# Side-Chain Recognition Between a Minibinder and a Response Regulator Receiver Protein

The target is a response regulator receiver protein from *Methanoregula*.

Target sequence: MDKIAVIDDDPSIVEVFSQTLTFFGYDTCTFTDPAVALASLPCEDPAPSLILLDLMMSPITGLQFLEEQKKSTSINGIPVIIVSAWDLPPEDRQRFGGVIADVIRKPVHPRDLAGCIQTALDREKTGSADQQ

Starting minibinder sequence: GEERAERLRERLKRIIIEGEEISKEEAEELLEEIREVIKSVKDLELLKELARAYIIISYYYLGLDPSLFKRYKKEIRDLYDEAIDENIEYLENN

Here is the predicted structure of the unmutated complex.
Amino acid sequence: MDKIAVIDDDPSIVEVFSQTLTFFGYDTCTFTDPAVALASLPCEDPAPSLILLDLMMSPITGLQFLEEQKKSTSINGIPVIIVSAWDLPPEDRQRFGGVIADVIRKPVHPRDLAGCIQTALDREKTGSADQQ
Amino acid sequence: GEERAERLRERLKRIIIEGEEISKEEAEELLEEIREVIKSVKDLELLKELARAYIIISYYYLGLDPSLFKRYKKEIRDLYDEAIDENIEYLENN
């Protein structure tokens, strides 16, 4: 069972996404504080297969989360789907292109959210297996 | 009873998982039906699924402002907690 980390400083969004993903059969871990997420994710058991990340958080932003993730050898391999009401500028998309698997605009339909997650998970499996 | 709740669960799966479109009026009817059947559900997993679907439908299909969504969440949590308490009493007495 794939575990999805949900990071958004709005408790209602975290709850809704967690309930949605559970309905689709995923396990979840949830964080309303990206600093707590950064401290906790290296120790998660099992490790999350994917991160859903909001950009507009305070005091630590989603982009600041991505900067710290990039530096961390334990979590820099976990793909990230950005789920945000805000556009991601092209330079940031390029800068973090190694970890960003998709960008989804809020609001997002449950099936579309789950579909994007499954597509990203499938790419990770296919990318690993294809290198025979 | 449980049979009605099971049929409702299957309807909700078609909407949420398979992406069947519904109107806001249909969404409101589904939420009312969940509130009605959840009171008598004994199957814990079915109970959890109905409460979860209520939150999902409320958020994604009704376009509620934050304060109204918060009230919907509270309403279903109260019903869920009441149903859980009744199930615990039943198990303790049997």

All structures and outcomes described here are computed predictions, and none has been measured.

## 1. Candidate R52->I

Predicted affinity with R52->I is about that of the reference, meaning the best design so far, here the starting one. In the binder's third helix, R52 hydrogen-bonds to target Q19 and lies against Q19, T22 and F23. Isoleucine gives up the bond and T22 but still meets Q19 and F23. New contacts, including binder Y60 with target F17, may compensate. The mutation is not kept.

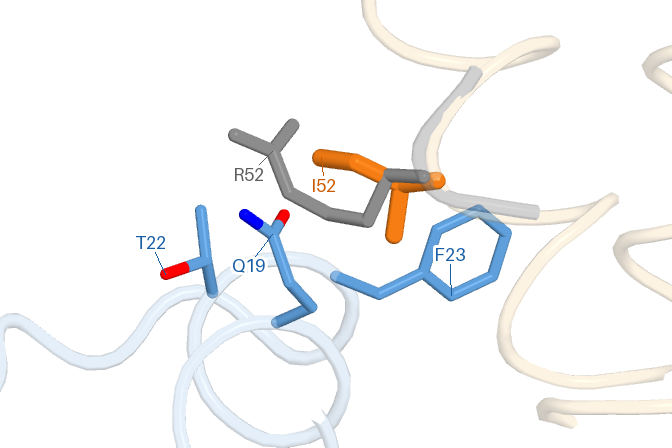
R52->I beside target Q19, T22 and F23, with the old side chain gray, the new one orange and the target residues blue. The close-ups each come from a single predicted structure, whose polar contacts are dashed; the description keeps to bonds found in a majority of the models.

## 2. Candidate E18->R

The E18->R variant is assessed next, and its modelled binding is weaker than that of the reference. This first-helix position hydrogen-bonds to target R111 through the backbone, and arginine preserves that bond. The likely cost is a positive charge replacing a negative one near R111, although binder Y60 also loses touch with target V16.

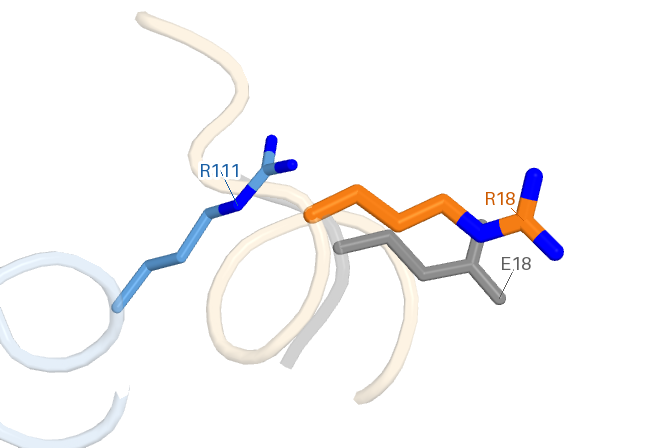
E18->R next to target R111.

## 3. Candidate Y60->D

With Y60->D, the binder is expected to bind far less tightly. From the third helix, Y60 hydrogen-bonds to target T20 and nestles among V16, V108, H109 and P110. The aspartate variant cannot be placed reliably on the target. A short, charged side chain probably leaves this largely nonpolar site unfilled and is costly to remove from water.

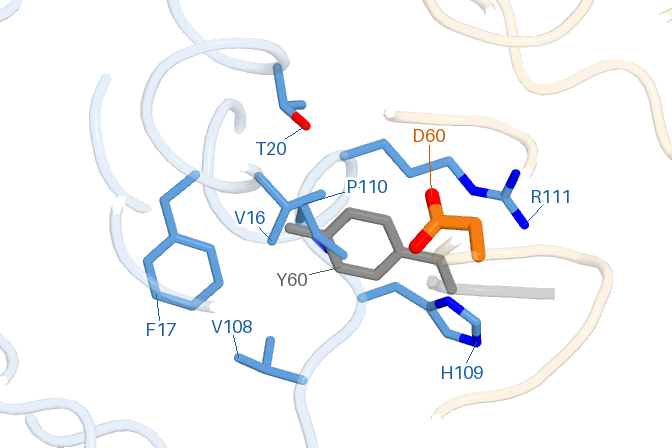
Y60->D among target V16, T20, V108, H109 and P110.

## 4. Candidate I56->L

Predicted affinity with I56->L is diminished relative to the reference. I56, a helical turn from binder Y60, rests against target Q19, T20 and F23. With leucine, the arrangement of the complex becomes uncertain. Since the two side chains are alike in size and hydrophobicity, the position of the branch seems to matter.

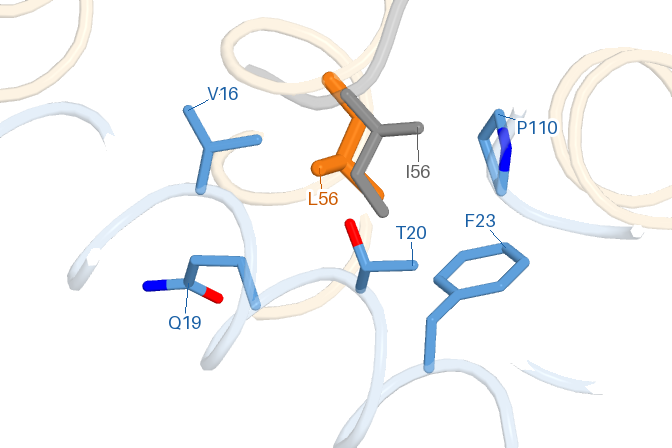
I56->L facing target V16, Q19, T20, F23 and P110.

## 5. Candidate I55->W

For the I55->W variant, computed binding is weaker than that of the reference. I55, in the third helix, only grazes target E15, V16 and Q19. Tryptophan makes fuller contact with V16, but binder K73 loses its hydrogen bond to target S12. The bulky ring may shift the neighboring side chains, at a cost that the added contact does not repay.

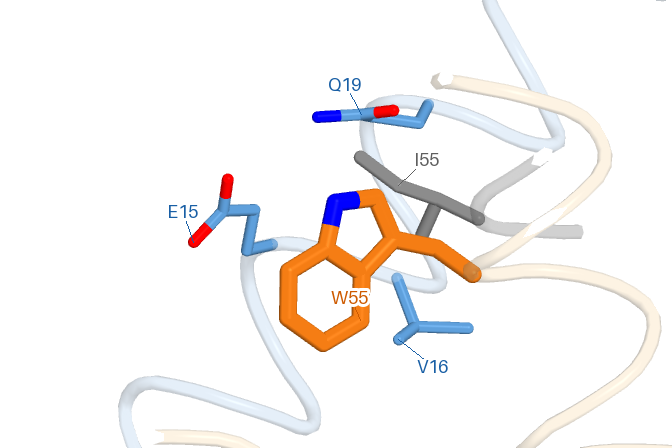
I55->W near target E15, V16 and Q19.

## 6. Candidate I17->R

With I17->R, the binder is expected to bind more tightly. In the first helix, I17 touches target F23 and F24, whereas arginine touches only F23. Elsewhere, binder I55 gains contact with target Q19 and binder F69 with target S12, while binder Y60 parts from target V16.

Arginine can lie along an aromatic ring while keeping its charge near water, which may suit this position and let the binder settle differently. This candidate becomes the reference.

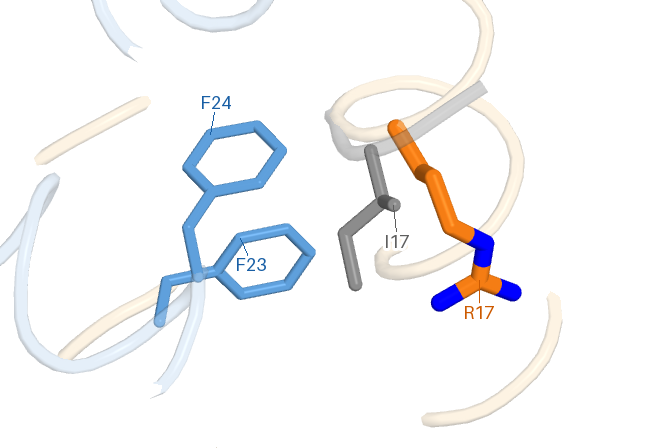
I17->R beside target F23 and F24.

## 7. Candidate R17->Q

Predicted affinity with R17->Q falls below that of the new reference. Glutamine keeps target F23 and regains F24, but a salt bridge between binder R77 and target E15 disappears. Reaching both rings appears to be worth less than arginine's length or charge.

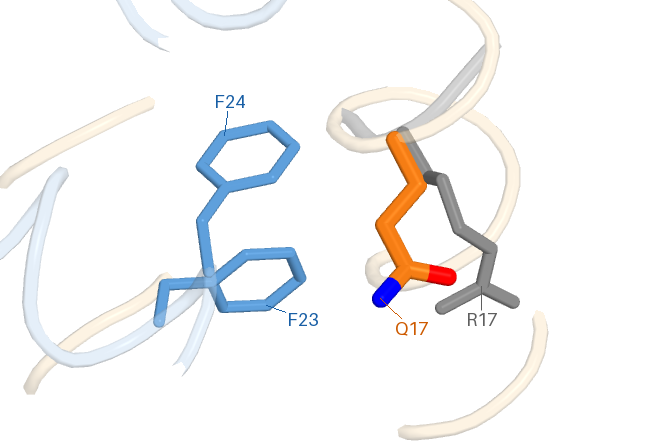
R17->Q with the rings of target F23 and F24.

## 8. Candidate R52->I

R52->I is now assessed in the design carrying R17, and its modelled binding is far weaker than that of the reference. R52 again provides a hydrogen bond to target Q19 and contact with T22 and F23, but this time its replacement yields no dependable complex.

The same mutation is neutral in candidate 1, so its effect depends on binder position 17. Both positions touch target F23, which might couple them, though the contacts do not establish how.

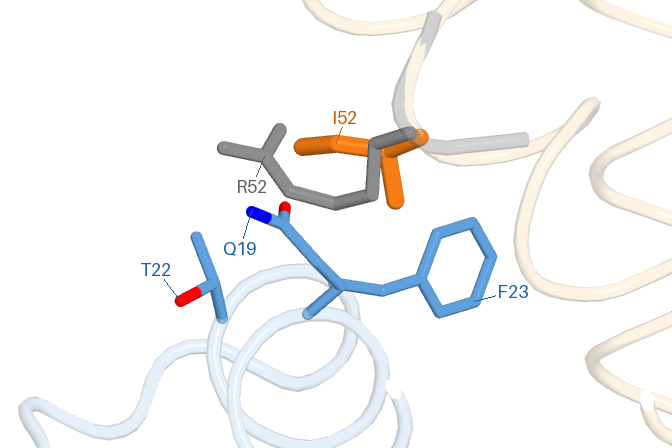
R52->I alongside target Q19, T22 and F23.

## 9. Candidate R17->T

With R17->T, the binder is expected to bind less tightly. Threonine meets target F24 as well as F23, and binder I55 loses its contact with target Q19. Isoleucine, glutamine and threonine all reach F24 and all trail arginine, which supports a preference for a long, positive side chain beside F23.

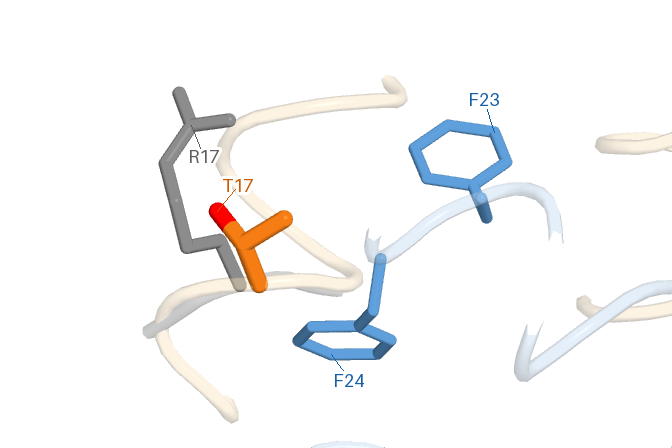
R17->T next to target F23 and F24.

## 10. Candidate K73->R

Predicted affinity with K73->R is essentially retained from the reference. In the fourth helix, K73 hydrogen-bonds to target S12, forms a salt bridge with E15 and lies against both. Arginine reproduces all of this, as is plausible for another long, positive side chain. The reference keeps its lysine.

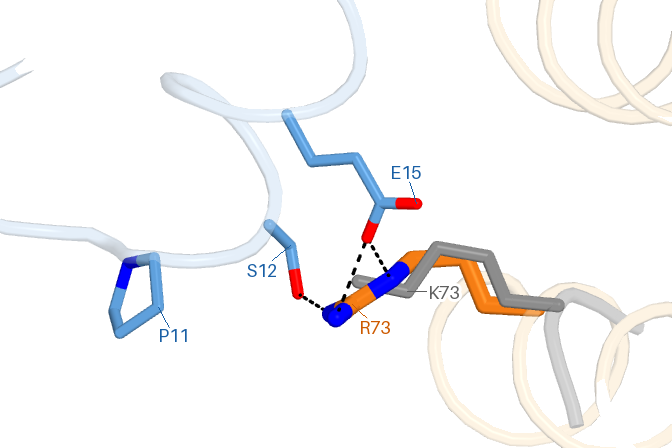
K73->R near target P11, S12 and E15.

## 11. Candidate I56->H

For the I56->H variant, computed binding is far weaker than that of the reference. I56 sits against target T20 and F23, and histidine leaves the binder without a well-defined placement. A flat, polar ring is probably a poor substitute for a branched hydrocarbon here, departing from isoleucine in chemistry as well as shape.

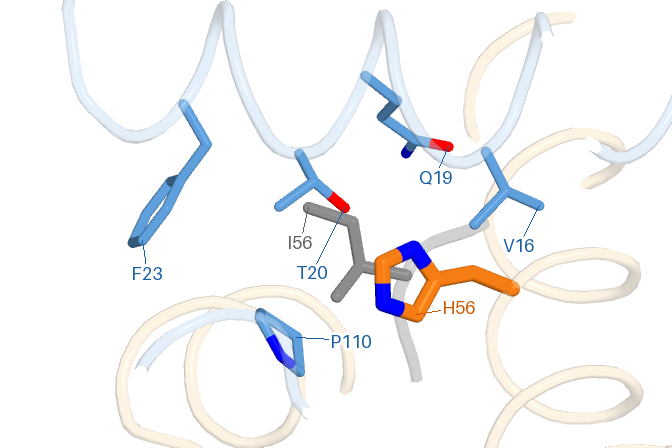
I56->H among target V16, Q19, T20, F23 and P110.

## 12. Candidate Y60->K

With Y60->K, the binder is expected to bind much less tightly. The reference tyrosine hydrogen-bonds to target T20 and covers V108, H109 and P110, while the lysine variant gives no trustworthy complex. Charges of both signs fare badly, suggesting that the site needs the broad, neutral ring, perhaps together with its hydroxyl.

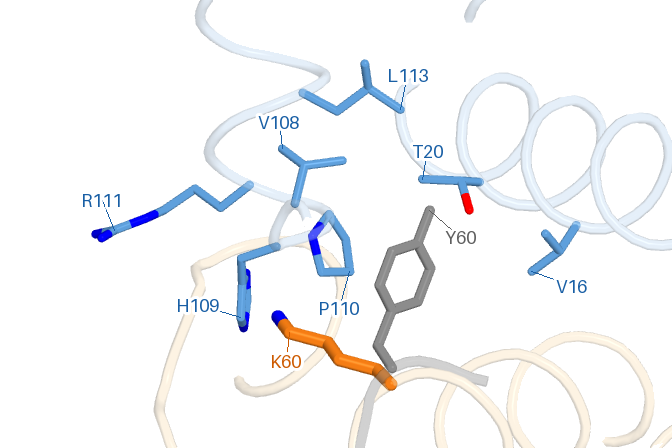
Y60->K, superimposed on the earlier design's pose, with target T20, V108, H109 and P110.

## 13. Candidate I55->Y

Predicted affinity with I55->Y is sharply diminished. In the reference, I55 contacts target V16 and Q19. The tyrosine variant's position on the target is too uncertain for contacts to be assigned. Taken with the tryptophan result, this suggests that a large aromatic group fits poorly against this stretch of the target helix.

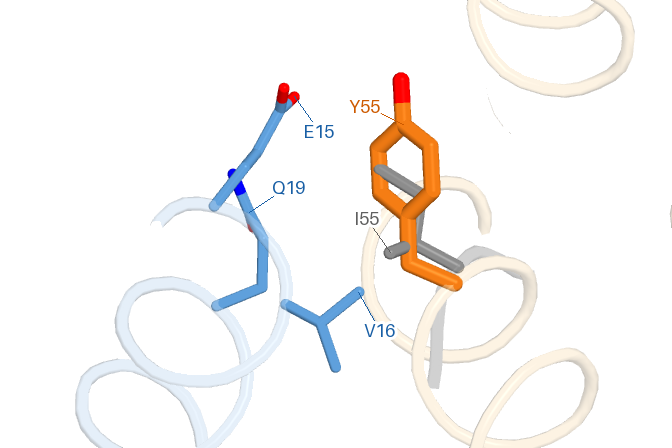
I55->Y opposite target E15, V16 and Q19.

## 14. Candidate I55->L

The I55->L variant is assessed next, and its modelled binding is stronger than that of the reference. Where isoleucine presses against target V16 and Q19, leucine only brushes them and E15. Meanwhile binder Y60 gains contact with target F17. A lighter touch at position 55 may allow that tyrosine to seat better. The reference now carries R17 and L55.

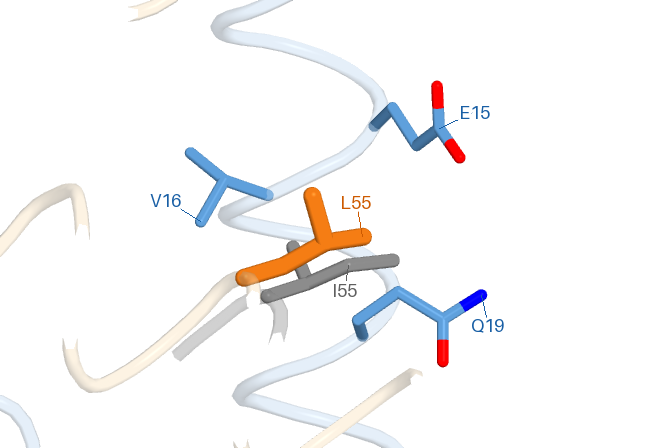
I55->L beside target E15, V16 and Q19.

## 15. Candidate K73->F

With K73->F, the binder is expected to bind more tightly. Phenylalanine gives up lysine's salt bridge to target E15 and lies against both S12 and E15. Nearby, binder F69 gains contact with target I13, and binder K70 forms a salt bridge with target D10.

Exposed salt bridges often contribute little because water competes for both charges. The ring, together with the new contacts along the fourth helix, plausibly outweighs the loss. F73 joins R17 and L55 in the reference.

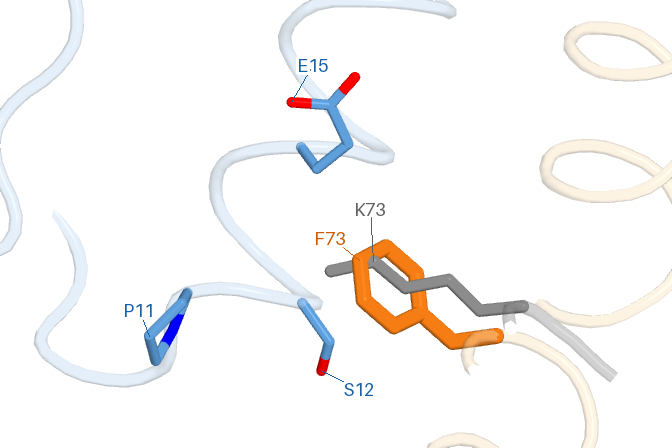
K73->F with target P11, S12 and E15.

## 16. Candidate I56->L

Predicted affinity with I56->L is diminished against this reference too. I56 touches target T20, F23 and P110, and leucine exchanges P110 for Q19. Binder L55 now presses on target E15, V16 and Q19, while binder I16 loses target F24 and binder Y60 loses target F17. Leucine thus seems to undo the seating gained in candidate 14.

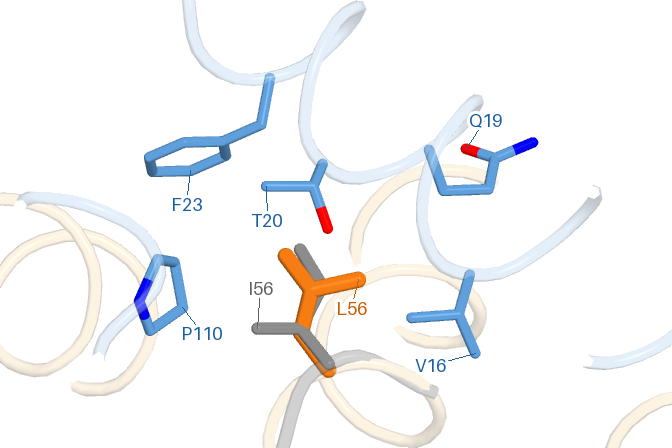
I56->L amid target Q19, T20, F23 and P110.

## 17. Candidate E18->Y

For the E18->Y variant, computed binding is weaker than that of the reference. The backbone hydrogen bond to target R111 persists, and the unchanged contacts do not explain the decline. Tyrosine and arginine both remove a negative charge near R111, so a longer-range attraction is a reasonable inference.

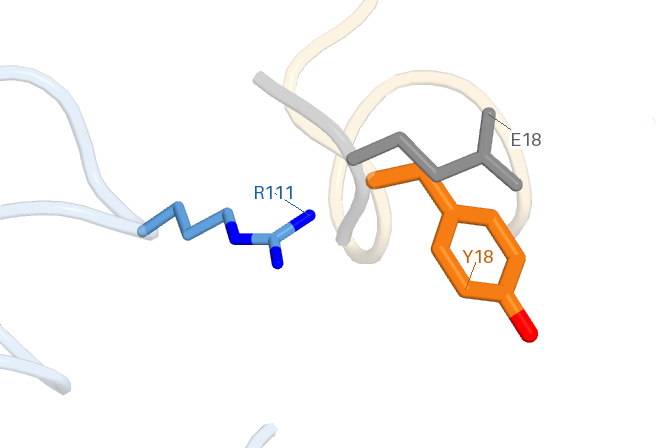
E18->Y beside target R111.

## 18. Candidate I16->T

With I16->T, the binder is expected to bind far less tightly. From the first helix, I16 spans a hydrophobic cluster formed by target F23, F24 and P110. No reliable bound arrangement emerges for threonine. It branches as isoleucine does but is smaller and polar, so it probably underfills the site and brings a hydroxyl into nonpolar surroundings.

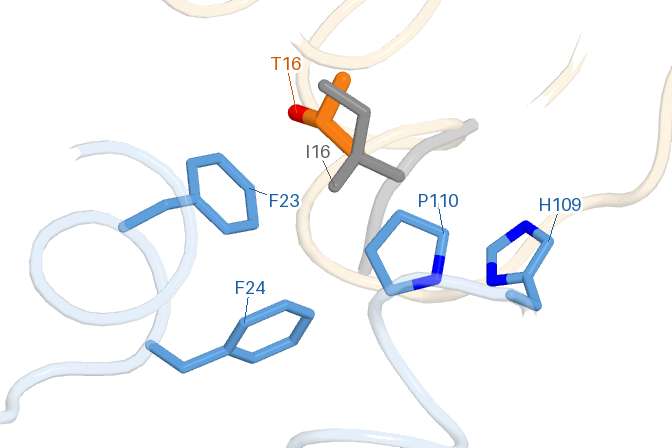
I16->T, superimposed on the earlier design's pose, with target F23, F24, H109 and P110.

## 19. Candidate Y59->Q

Predicted affinity with Y59->Q is greatly diminished. In the third helix, Y59 covers target I13, V16 and F17 and hydrogen-bonds to K106. Glutamine retains only V16. Binder F69 also loses target I13, and the salt bridge from binder K70 to target D10 breaks. The tyrosine appears both to fill a hydrophobic patch and to help position the fourth helix.

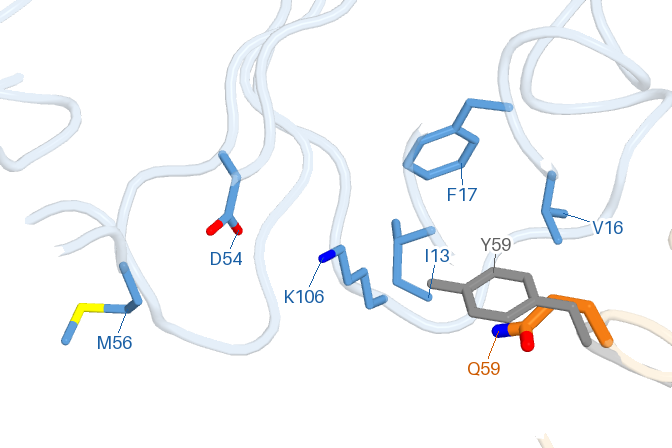
Y59->Q among target I13, V16, F17 and K106.

## The resulting design and what the target favors

The best design is candidate 15, which carries I17->R + I55->L + K73->F and is predicted to bind far better than the starting design.

Final sequence: GEERAERLRERLKRIIREGEEISKEEAEELLEEIREVIKSVKDLELLKELARAYLIISYYYLGLDPSLFKRYFKEIRDLYDEAIDENIEYLENN

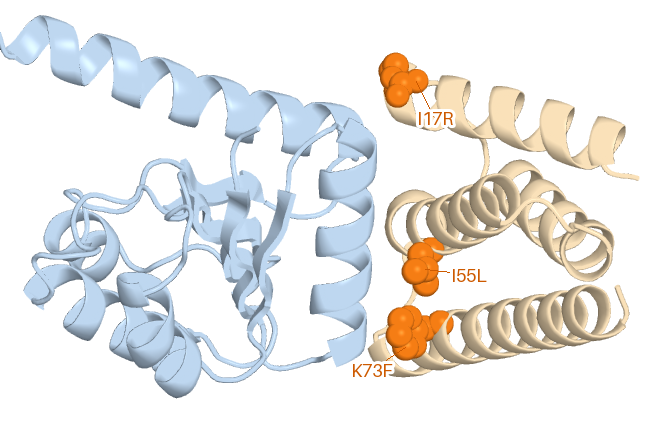
The final complex, with the target pale blue, the binder pale orange and the side chains that differ from the start as orange spheres.

The predictions favor a core of closely fitted aliphatic and aromatic side chains. Isoleucines at binder positions 16 and 56 cover the surface around target F23 and P110, and at 56 even leucine falls short. Tyrosines at 59 and 60 combine nonpolar contact with hydrogen bonds to target K106 and T20, respectively. The polar or charged replacements tried at these four positions all bring large predicted losses.

Around this core, the predictions favor arginine at binder position 17 beside target F23 and, with it, arginine at 52 bonded to target Q19. Glutamate is preferred at 18, near target R111, over arginine or tyrosine. At 73, phenylalanine against target S12 and E15 does better than lysine with its salt bridge. Binder Y61, F69 and K70 also contact the target, but no mutation tests their importance.

Added contact is not in itself rewarded. At binder position 55, the predictions disfavor bulky aromatic rings and favor a leucine that only skims the target helix.